# Exploring mutations in a minibinder against a Fibrobacter transposase

The target is a PD-(D/E)XK nuclease family transposase from Fibrobacter, possibly a single domain of it: MEKVGQFSRLENLHVVSFQFFDAFRESPNYRHKVQLRNQEQRVYFERQTVTLIEVNKFLKQKEKFEGDNSRIAQWLRAIDTLNREADFSEFATDPVFKVLQNEVKLCNFSARYMRCELMKDFDEAWLKHRTACEIAKMLLEQGKLSVAEISAVTKLSEKEISEL

The starting design is an 89-residue minibinder: GELREISPSELKEEVKERFGVLARNEIEQILSRASSFPNKELRIFMGDGVVVIVLRDPDDDDDDDETRFLIPFSKTGNDVIMAIFKFRH

Here is the predicted structure of the unmutated complex.
């Protein structure tokens, strides 16, 4: 009864990650396939794929993709429509999009989009701050440095470190 | 709609019948992670060929981490698509 094992249910899993930041800022593409490969460029695990979608890059160019009827493009248009608080009726016939509309509060998408378009230096400072926070969390977990020493290394205030 | 809300216990039983090992493992990891955040709201919706898992703060939406997003799983044939929304690096 619990013996339905991996041999009887081998199926493909496709992970699509919608990211509201630009992970690959120098690339013109908004879609990136991520695969583990060995040193001979052989794909390590083919039954699972990961696709990264840079939402803000897509939205900057949405007129370019008006003819794209792919499922990814439909999701991106639904996200854009929710972010703009526009008429969602064309999407609401799909039960999954109805759950998206009702359950996801998409605050700050417009502000994040404007920051990416107009103030890219601000976005870099934000990423540096998040990186510093991640380093501080690792140093706290190790337990070898005081908060003051972590503050000096990461340039975060002791208050910011205490709030991690 | 066509989706009905179900409990985590119902989902655990349904995934055994509907999904292969990769999707089941991802669903189980999400449920296990969700139990680590007792002040987050967990809601689960199920329909034909689709499961949607929502984890969020019910009264506070200023936190942009991964524990606060919608994760729809949908299945067509031998392919399962899992969508993740990520607001923070």
């Amino acid at each position: 009864m619990e013996k339905v094992g991996q041999f009887s249910r081998l199926e493909n899993l496709h992970v699509v990650s919608f990211q509201f930041f630009d992970a690959f800022r120098e690339s013109p593409n908004y879609r990136h396939k991520v695969q583990l490969r060995n040193q001979e460029q052989r794909v390590y695990f083919e039954r699972q794929t990961v696709t990264l979608i840079e939402v803000n890059k897509f939205l900057k160019q949405k007129e370019k993709f008006e003819g794209d009827n792919s499922r990814i493009a439909q999701w991106l248009r639904a996200i854009d429509t929710l972010n703009r608080e526009a008429d969602f009726s064309e999407f609401a016939t799909d039960p999954v999009f109805k759950v998206l509309q009702n359950e996801v509060k998409l605050c700050n998408f417009s502000a994040r989009y404007m920051r990416c378009e107009l103030m890219k230096d601000f976005d870099e400072a934000w990423l540096k701050h998040r990186t510093a926070c991640e380093i501080a969390k690792m140093l706290l977990e190790q337990g070898k440095l005081s908060v003051a020493e972590i503050s000096a290394v990461t340039k975060l205030s002791e208050k910011e470190i205490s709030e991690l | 709609g066509e989706l009905r809300e179900i409990s985590p216990s119902e989902l655990k039983e349904e995934v055994k019948e509907r999904f292969g090992v990769l999707a089941r493992n991802e669903i189980e990891q999400i449920l296990s992670r969700a139990s680590s955040f007792p002040n987050k709201e967990l809601r689960i919706f199920m329909g034909d060929g689709v499961v949607v898992i929502v984890l969020r703060d019910p009264d506070d939406d200023d936190d942009d981490d991964e524990t606060r997003f919608l994760i729809p799983f949908s299945k067509t044939g031998n392919d399962v698509i899992m969508a993740i929304f990520k607001f923070r690096h």

In the starting complex, the binder's fourth strand pairs with the target strand running from Asn12 to Phe18, sharing backbone hydrogen bonds as in a continuous β-sheet. Binder Phe85 nestles among target Phe18, Phe20, Trp75 and Ile79, while neighboring binder strands rest against the target helix bearing Val96, Leu100 and Glu103.

Every structure and binding outcome here is a prediction from modeled complexes, not a measurement. Each variant is compared with its parent, the best design up to that point.

## Val50Phe/Asp61Ala/Met82Glu

For the Val50Phe/Asp61Ala/Met82Glu variant, the predicted strength of binding shrinks sharply. In the parent, binder Val50 touches target Val96, Asp61 lies in a loop with no lasting target contact, and the Met82 backbone pairs with target His14 and Val16. The variant cannot be placed reliably on the target. A charge on the pairing strand or crowding at position 50 could be responsible, but the mutations are not tested separately.

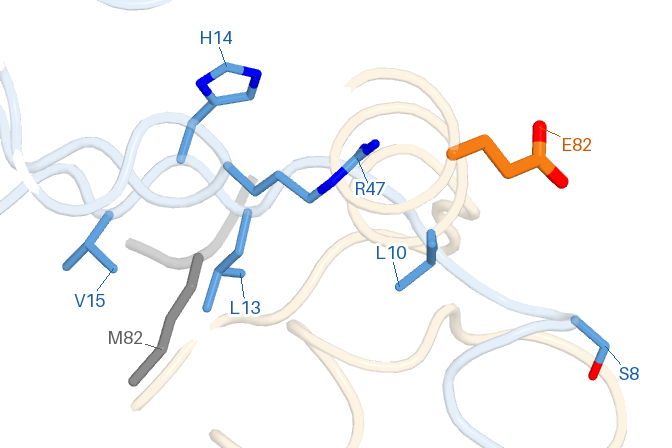
Met82Glu, laid onto the parent's pose near target Leu13, His14, Val15 and Arg47, with the old side chain gray, the new one orange and target residues blue. Here and below, any dashes link polar atoms that lie close in one sampled model; the text counts only contacts that most of the models share.

## Ile81Pro/Arg88Leu

The modeling suggests that Ile81Pro/Arg88Leu greatly weakens binding. Binder Ile81 originally leans on target His14, and loop residue Arg88 only grazes target Phe21. Again, no dependable complex emerges. Proline restricts the backbone and lacks an amide hydrogen, so distortion of the pairing strand is the likelier explanation.

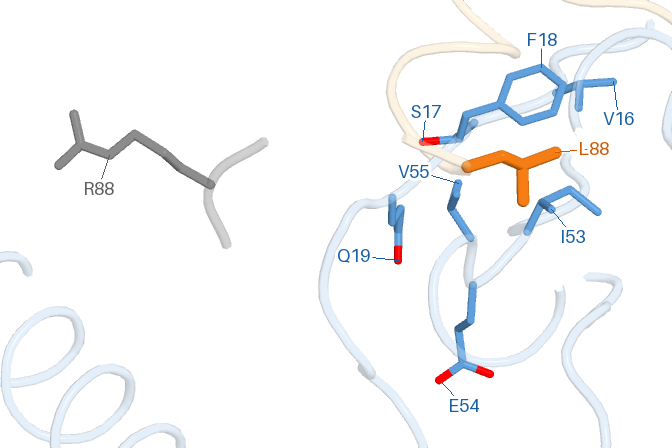
Arg88Leu, laid onto the parent's pose near target Val16, Ser17, Phe18 and Gln19.

## Arg33Val/Ala83Leu

Engineered into the parent, Arg33Val/Ala83Leu tightens predicted binding. Arg33, on the binder's second helix, has no stable partner, whereas valine there fits against target Phe122, Ala125, Trp126 and His129. On the fourth strand, Ala83 touches only target Phe18, while leucine also reaches Val16 and Trp75.

The binder shifts, and its Glu26 gains a salt bridge to target Arg130. Both mutations plausibly bury more nonpolar surface, though their shares are unknown. This variant becomes the parent.

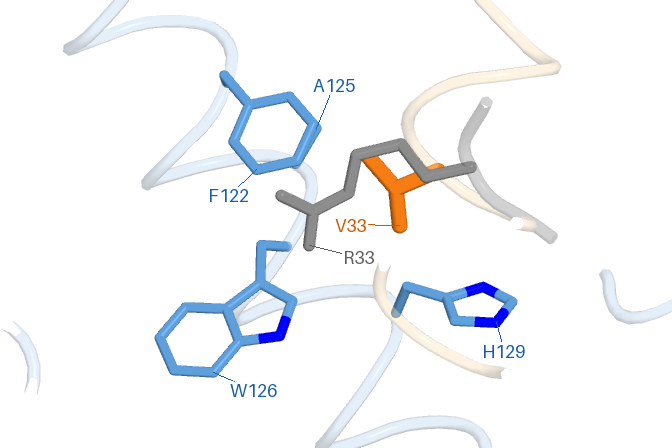
Arg33Val beside target Phe122, Ala125, Trp126 and His129, with the old binder laid onto the new pose.

## Leu22Lys/Val33Lys

Leu22Lys/Val33Lys is expected to weaken binding severely. On the binder's second helix, Lys22 keeps leucine's contacts with target Leu13 and Arg47, loses Phe45 and adds hydrogen bonds. Lys33 gives up the whole patch that valine occupies, and binder Gln29 leaves target His129. Since arginine also fails to engage there, position 33 seems ill suited to long, charged side chains, although Lys22 may share the blame.

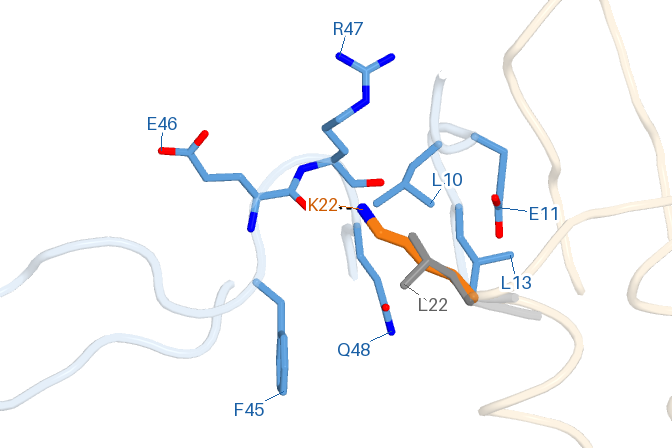
Leu22Lys among target Glu11, Leu13, Phe45 and Arg47.

## Pro72Glu

For the Pro72Glu variant, the computed strength of binding grows. Pro72, on the binder's third strand, rests on target Trp75 and Val96. Glutamate keeps the Val96 contact, forms a salt bridge with target Arg71 and hydrogen-bonds to Trp75. Its carboxylate apparently satisfies polar groups that proline cannot, and removing proline may also ease the strand. Glu72 is carried forward.

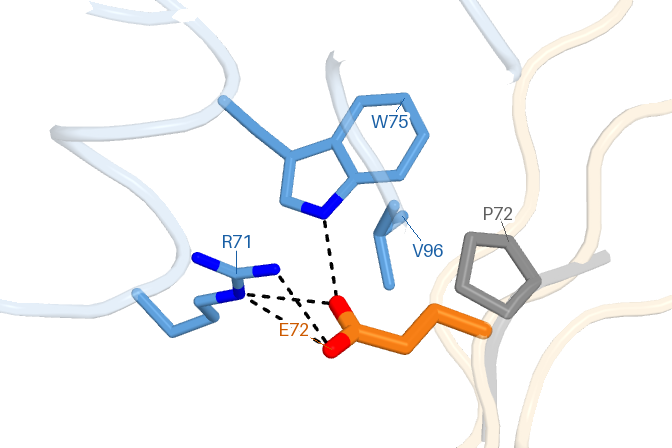
Pro72Glu with target Arg71, Trp75 and Val96.

## Lys86Arg

The prediction is that Lys86Arg leaves binding essentially unchanged. Either side chain, projecting from the binder's fourth strand, makes a salt bridge with target Asp123. Arginine merely trades contact with target Phe122 for Met119, so the swap looks conservative. The parent keeps Lys86.

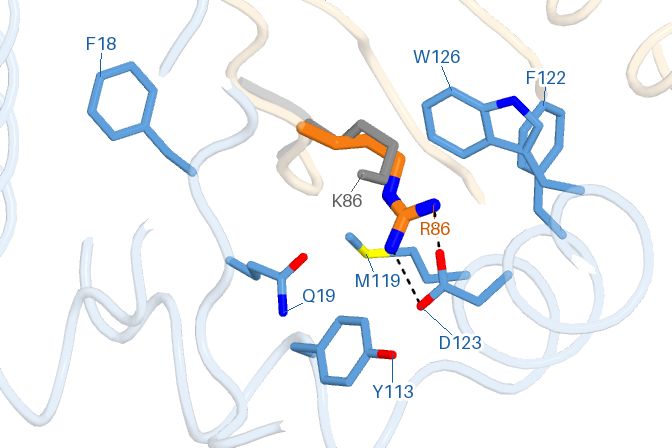
Lys86Arg near target Met119, Phe122 and Asp123.

## Glu26Gln/Leu83Phe/His89Arg

Introduced into the parent, Glu26Gln/Leu83Phe/His89Arg roughly preserves predicted binding. Gln26 stays on target Val15 but loses the Arg130 salt bridge and hydrogen bonds to Gln48 and Trp126. Phe83 touches the same target residues as leucine: Val16, Phe18, Arg71 and Trp75. At the binder's C-terminus, Arg89 gains a salt bridge with target Glu103 but sits near the similarly charged Lys105. Gains and losses may cancel, and the parent stands.

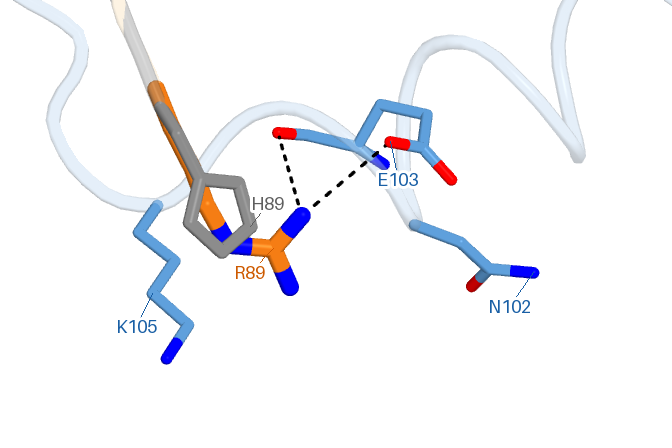
His89Arg beside target Glu103 and Lys105.

## Phe85Met

Phe85Met is expected to leave binding much as it is. Methionine retains the contacts with target Phe18, Phe20, Trp75, Ile79 and Leu100, missing only Phe109. This pocket appears to need nonpolar bulk more than an aromatic ring. With no clear gain, Phe85 stays.

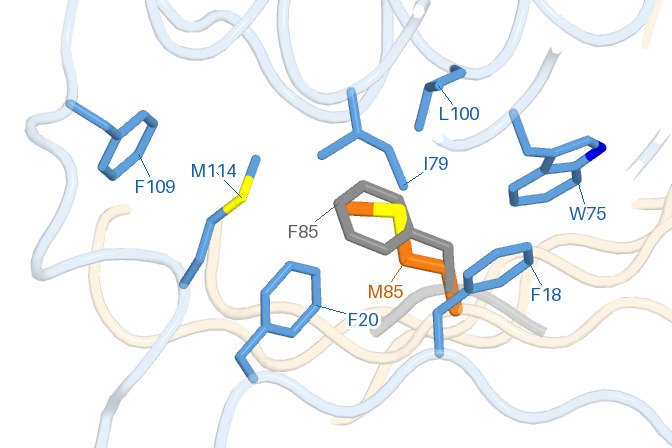
Phe85Met among target Phe18, Phe20, Trp75, Ile79, Leu100 and Phe109.

## Leu3Gln/Ile81Tyr/Leu83Met

For the Leu3Gln/Ile81Tyr/Leu83Met variant, the modeled strength of binding persists. Near the binder's N-terminus, Gln3 only brushes target Val99, which leucine contacts more fully. Tyr81 lies on target His14 as isoleucine does, and Met83 adds target Ile72 to leucine's partners. Both strand positions seem to accept other sizable, largely nonpolar residues. None of these mutations is kept.

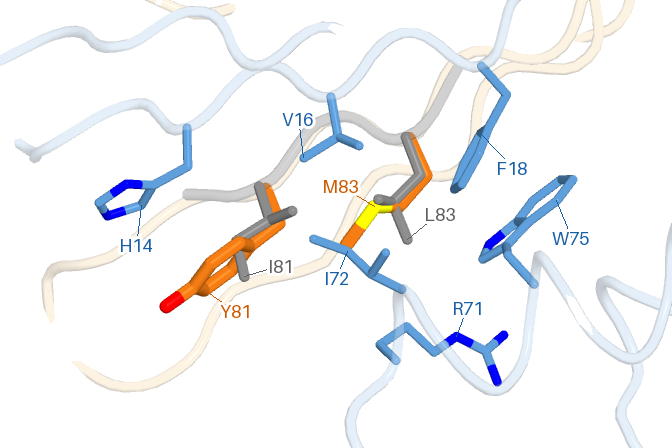
Leu83Met and Ile81Tyr near target His14, Val16, Phe18, Ile72 and Trp75.

## Phe37His/Phe85Met/Lys86Trp

The models suggest that Phe37His/Phe85Met/Lys86Trp makes little difference to binding. In a binder loop, His37 keeps target Phe122 but loses Leu118 and Asp121, and Met85 again misses Phe109. Trp86 replaces the salt bridge to target Asp123 with a hydrogen bond and spreads over Ser17, Met119 and Trp126. That broader contact may offset the losses. The parent is unchanged.

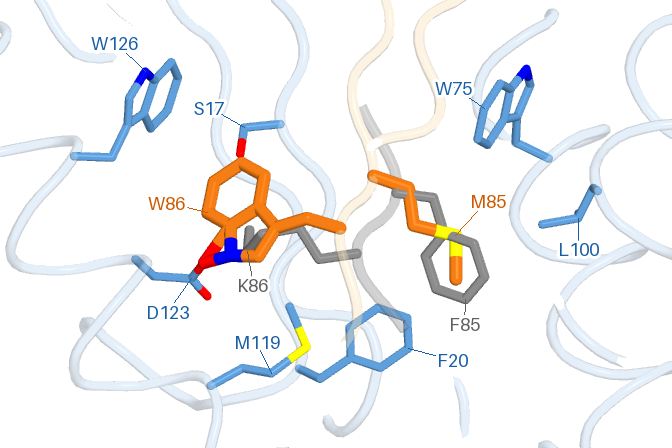
Phe85Met and Lys86Trp with target Ser17, Phe20, Trp75, Met119, Asp123 and Trp126.

## Asn25Arg

Built into the parent, Asn25Arg leaves predicted binding about level. Asn25, on the binder's second helix, has no regular target partner. Arginine comes near target Lys137, but these like charges carry no evident cost, perhaps because both can turn toward solvent. Asn25 remains.

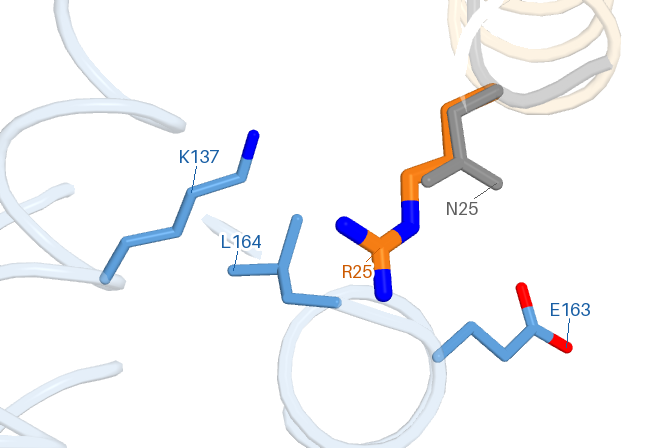
Asn25Arg near target Lys137, Glu163 and Leu164.

## Asp65Asn/Leu83Phe

Asp65Asn/Leu83Phe is expected to leave binding about the same. Neither residue at binder loop position 65 holds a contact with the target, and Phe83 once more matches leucine's partners. The larger ring seems to fit without adding much, and the parent is retained.

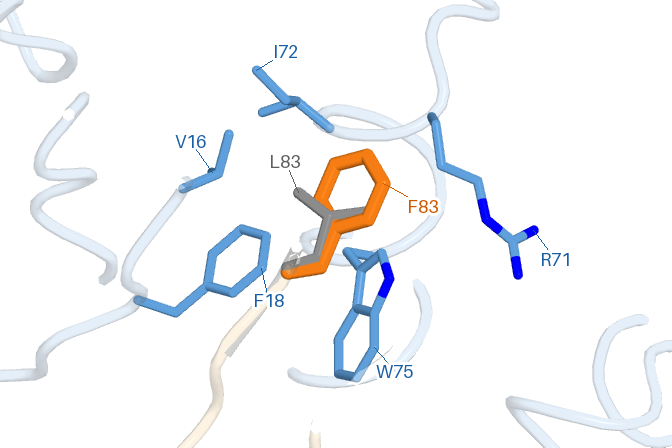
Leu83Phe among target Val16, Phe18, Arg71, Ile72 and Trp75.

## Leu70Glu/Arg88Met

For the Leu70Glu/Arg88Met variant, the predicted strength of binding falls steeply. Leu70, on the binder's third strand, lies against target Trp75 and Leu100, while glutamate loses both and scarcely reaches Phe109. Residue 88 moves from target Cys116 to Phe21, and binder Arg68 loses its salt bridge to target Glu103.

The contrast with Glu72 is instructive: that glutamate finds a positive partner, whereas Glu70 replaces nonpolar packing and finds none. This probably explains the drop, though Met88 may contribute.

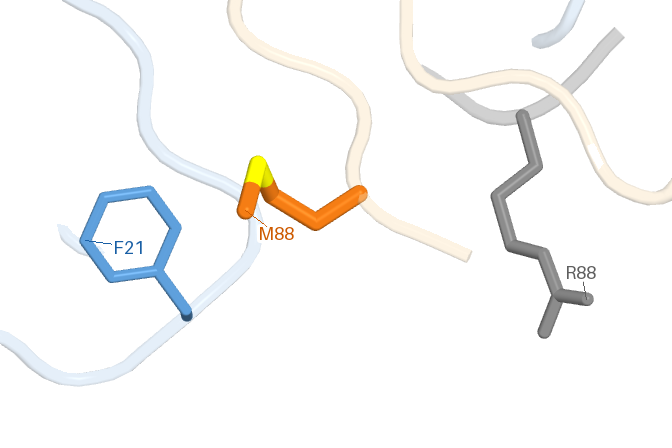
Arg88Met beside target Phe21, with the old binder laid onto the new pose.

## Ile81Gln/Met82Gly/Arg88Tyr

The prediction is that Ile81Gln/Met82Gly/Arg88Tyr weakens binding drastically. In the parent, binder Ile81, Met82 and Arg88 touch target His14, Leu13 and Cys116, respectively. The variant yields no trustworthy arrangement. Glycine removes a side chain and makes the backbone more flexible, which could undermine the strand pairing, but the other mutations cannot be excluded.

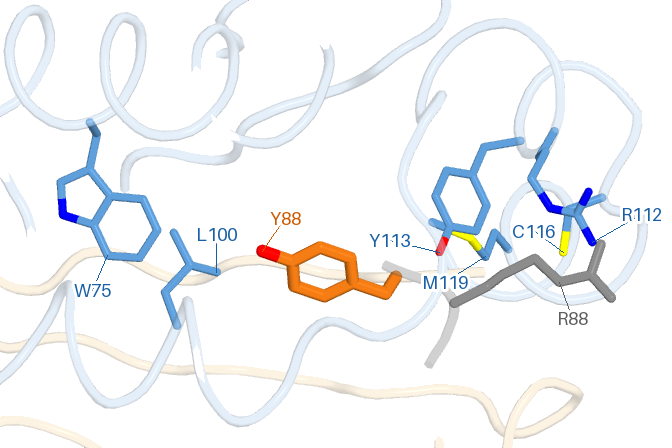
Arg88Tyr, laid onto the parent's pose near target Arg112, Tyr113, Cys116 and Met119.

## Thr67Val/Leu83Phe/Arg88Ser

Engineered into the parent, Thr67Val/Leu83Phe/Arg88Ser tightens modeled binding. On the binder's third strand, Thr67 touches only target Met119. Valine, similar in shape but with a methyl replacing the hydroxyl, also engages Leu118 and Phe122. Ser88 keeps target Cys116 and adds Arg112, possibly helped by the removal of a like charge. Binder Asp65 now hydrogen-bonds to the backbone of target Glu117 and Leu118.

Phe83 keeps leucine's partners and appears in earlier neutral variants, so Val67, Ser88 or both probably supply the gain. All three are carried forward.

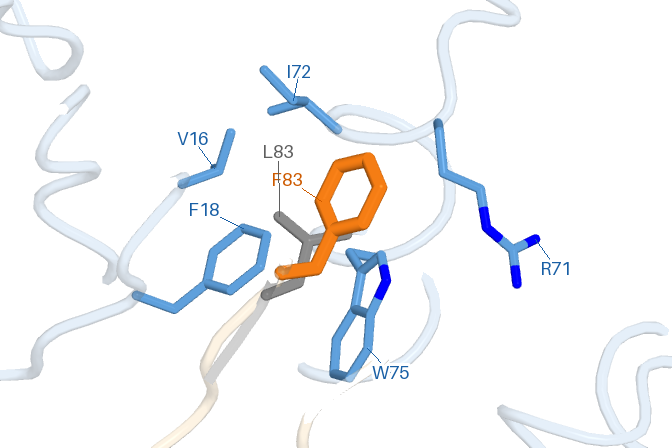
Leu83Phe surrounded by target Val16, Phe18, Arg71, Ile72 and Trp75.

## Thr76Asp

Thr76Asp is expected to weaken binding. Neither side chain at this third-strand position makes a lasting target contact, yet the binder shifts, and its Glu26 loses target Val15 and Gln48. Local contacts do not explain this, although aspartate's poor fit to β-strands might. Thr76 stays.

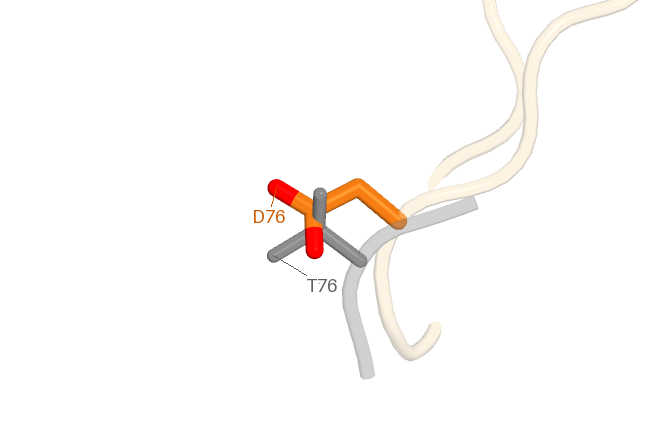
Thr76Asp, with no target residue close enough to be drawn.

## The resulting design

The best design carries Arg33Val/Thr67Val/Pro72Glu/Ala83Phe/Arg88Ser. It is predicted to bind far better than the starting design, through a confidently modeled interface.

Its sequence is: GELREISPSELKEEVKERFGVLARNEIEQILSVASSFPNKELRIFMGDGVVVIVLRDPDDDDDDDEVRFLIEFSKTGNDVIMFIFKFSH

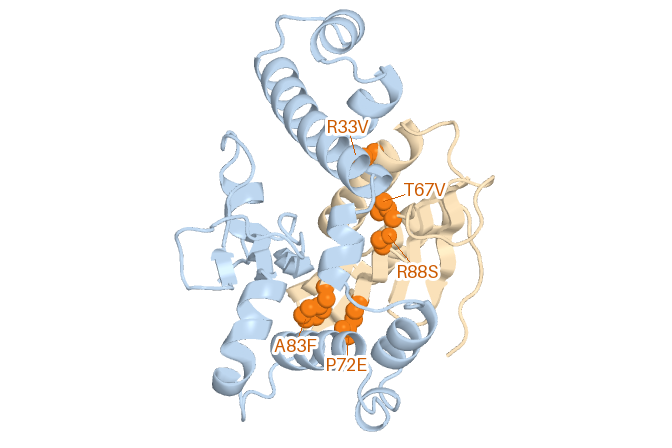
The whole final complex, with the target pale blue, the binder pale orange and side chains that differ from the start as orange spheres.

## What this target wants from a binder

The predictions favor an intact fourth strand, with binder positions 78 to 84 pairing along target Asn12 to Phe18. They also favor substantial nonpolar side chains around target Trp75: leucine at binder position 70, leucine, phenylalanine or methionine at 83, and phenylalanine or methionine at 85. Valines at 33 and 67 suit the nonpolar surface around target Phe122, and serine fits at 88.

Charges fare best with a partner, as with binder Glu72 facing target Arg71 and Trp75. Binder Glu26 and Lys86 also form salt bridges, though these appear replaceable.

The predictions disfavor aspartate at 76. They also warn against lysine at 33, glutamate at 70, proline at 81, and glycine or glutamate at 82, although each of these appears only alongside other mutations.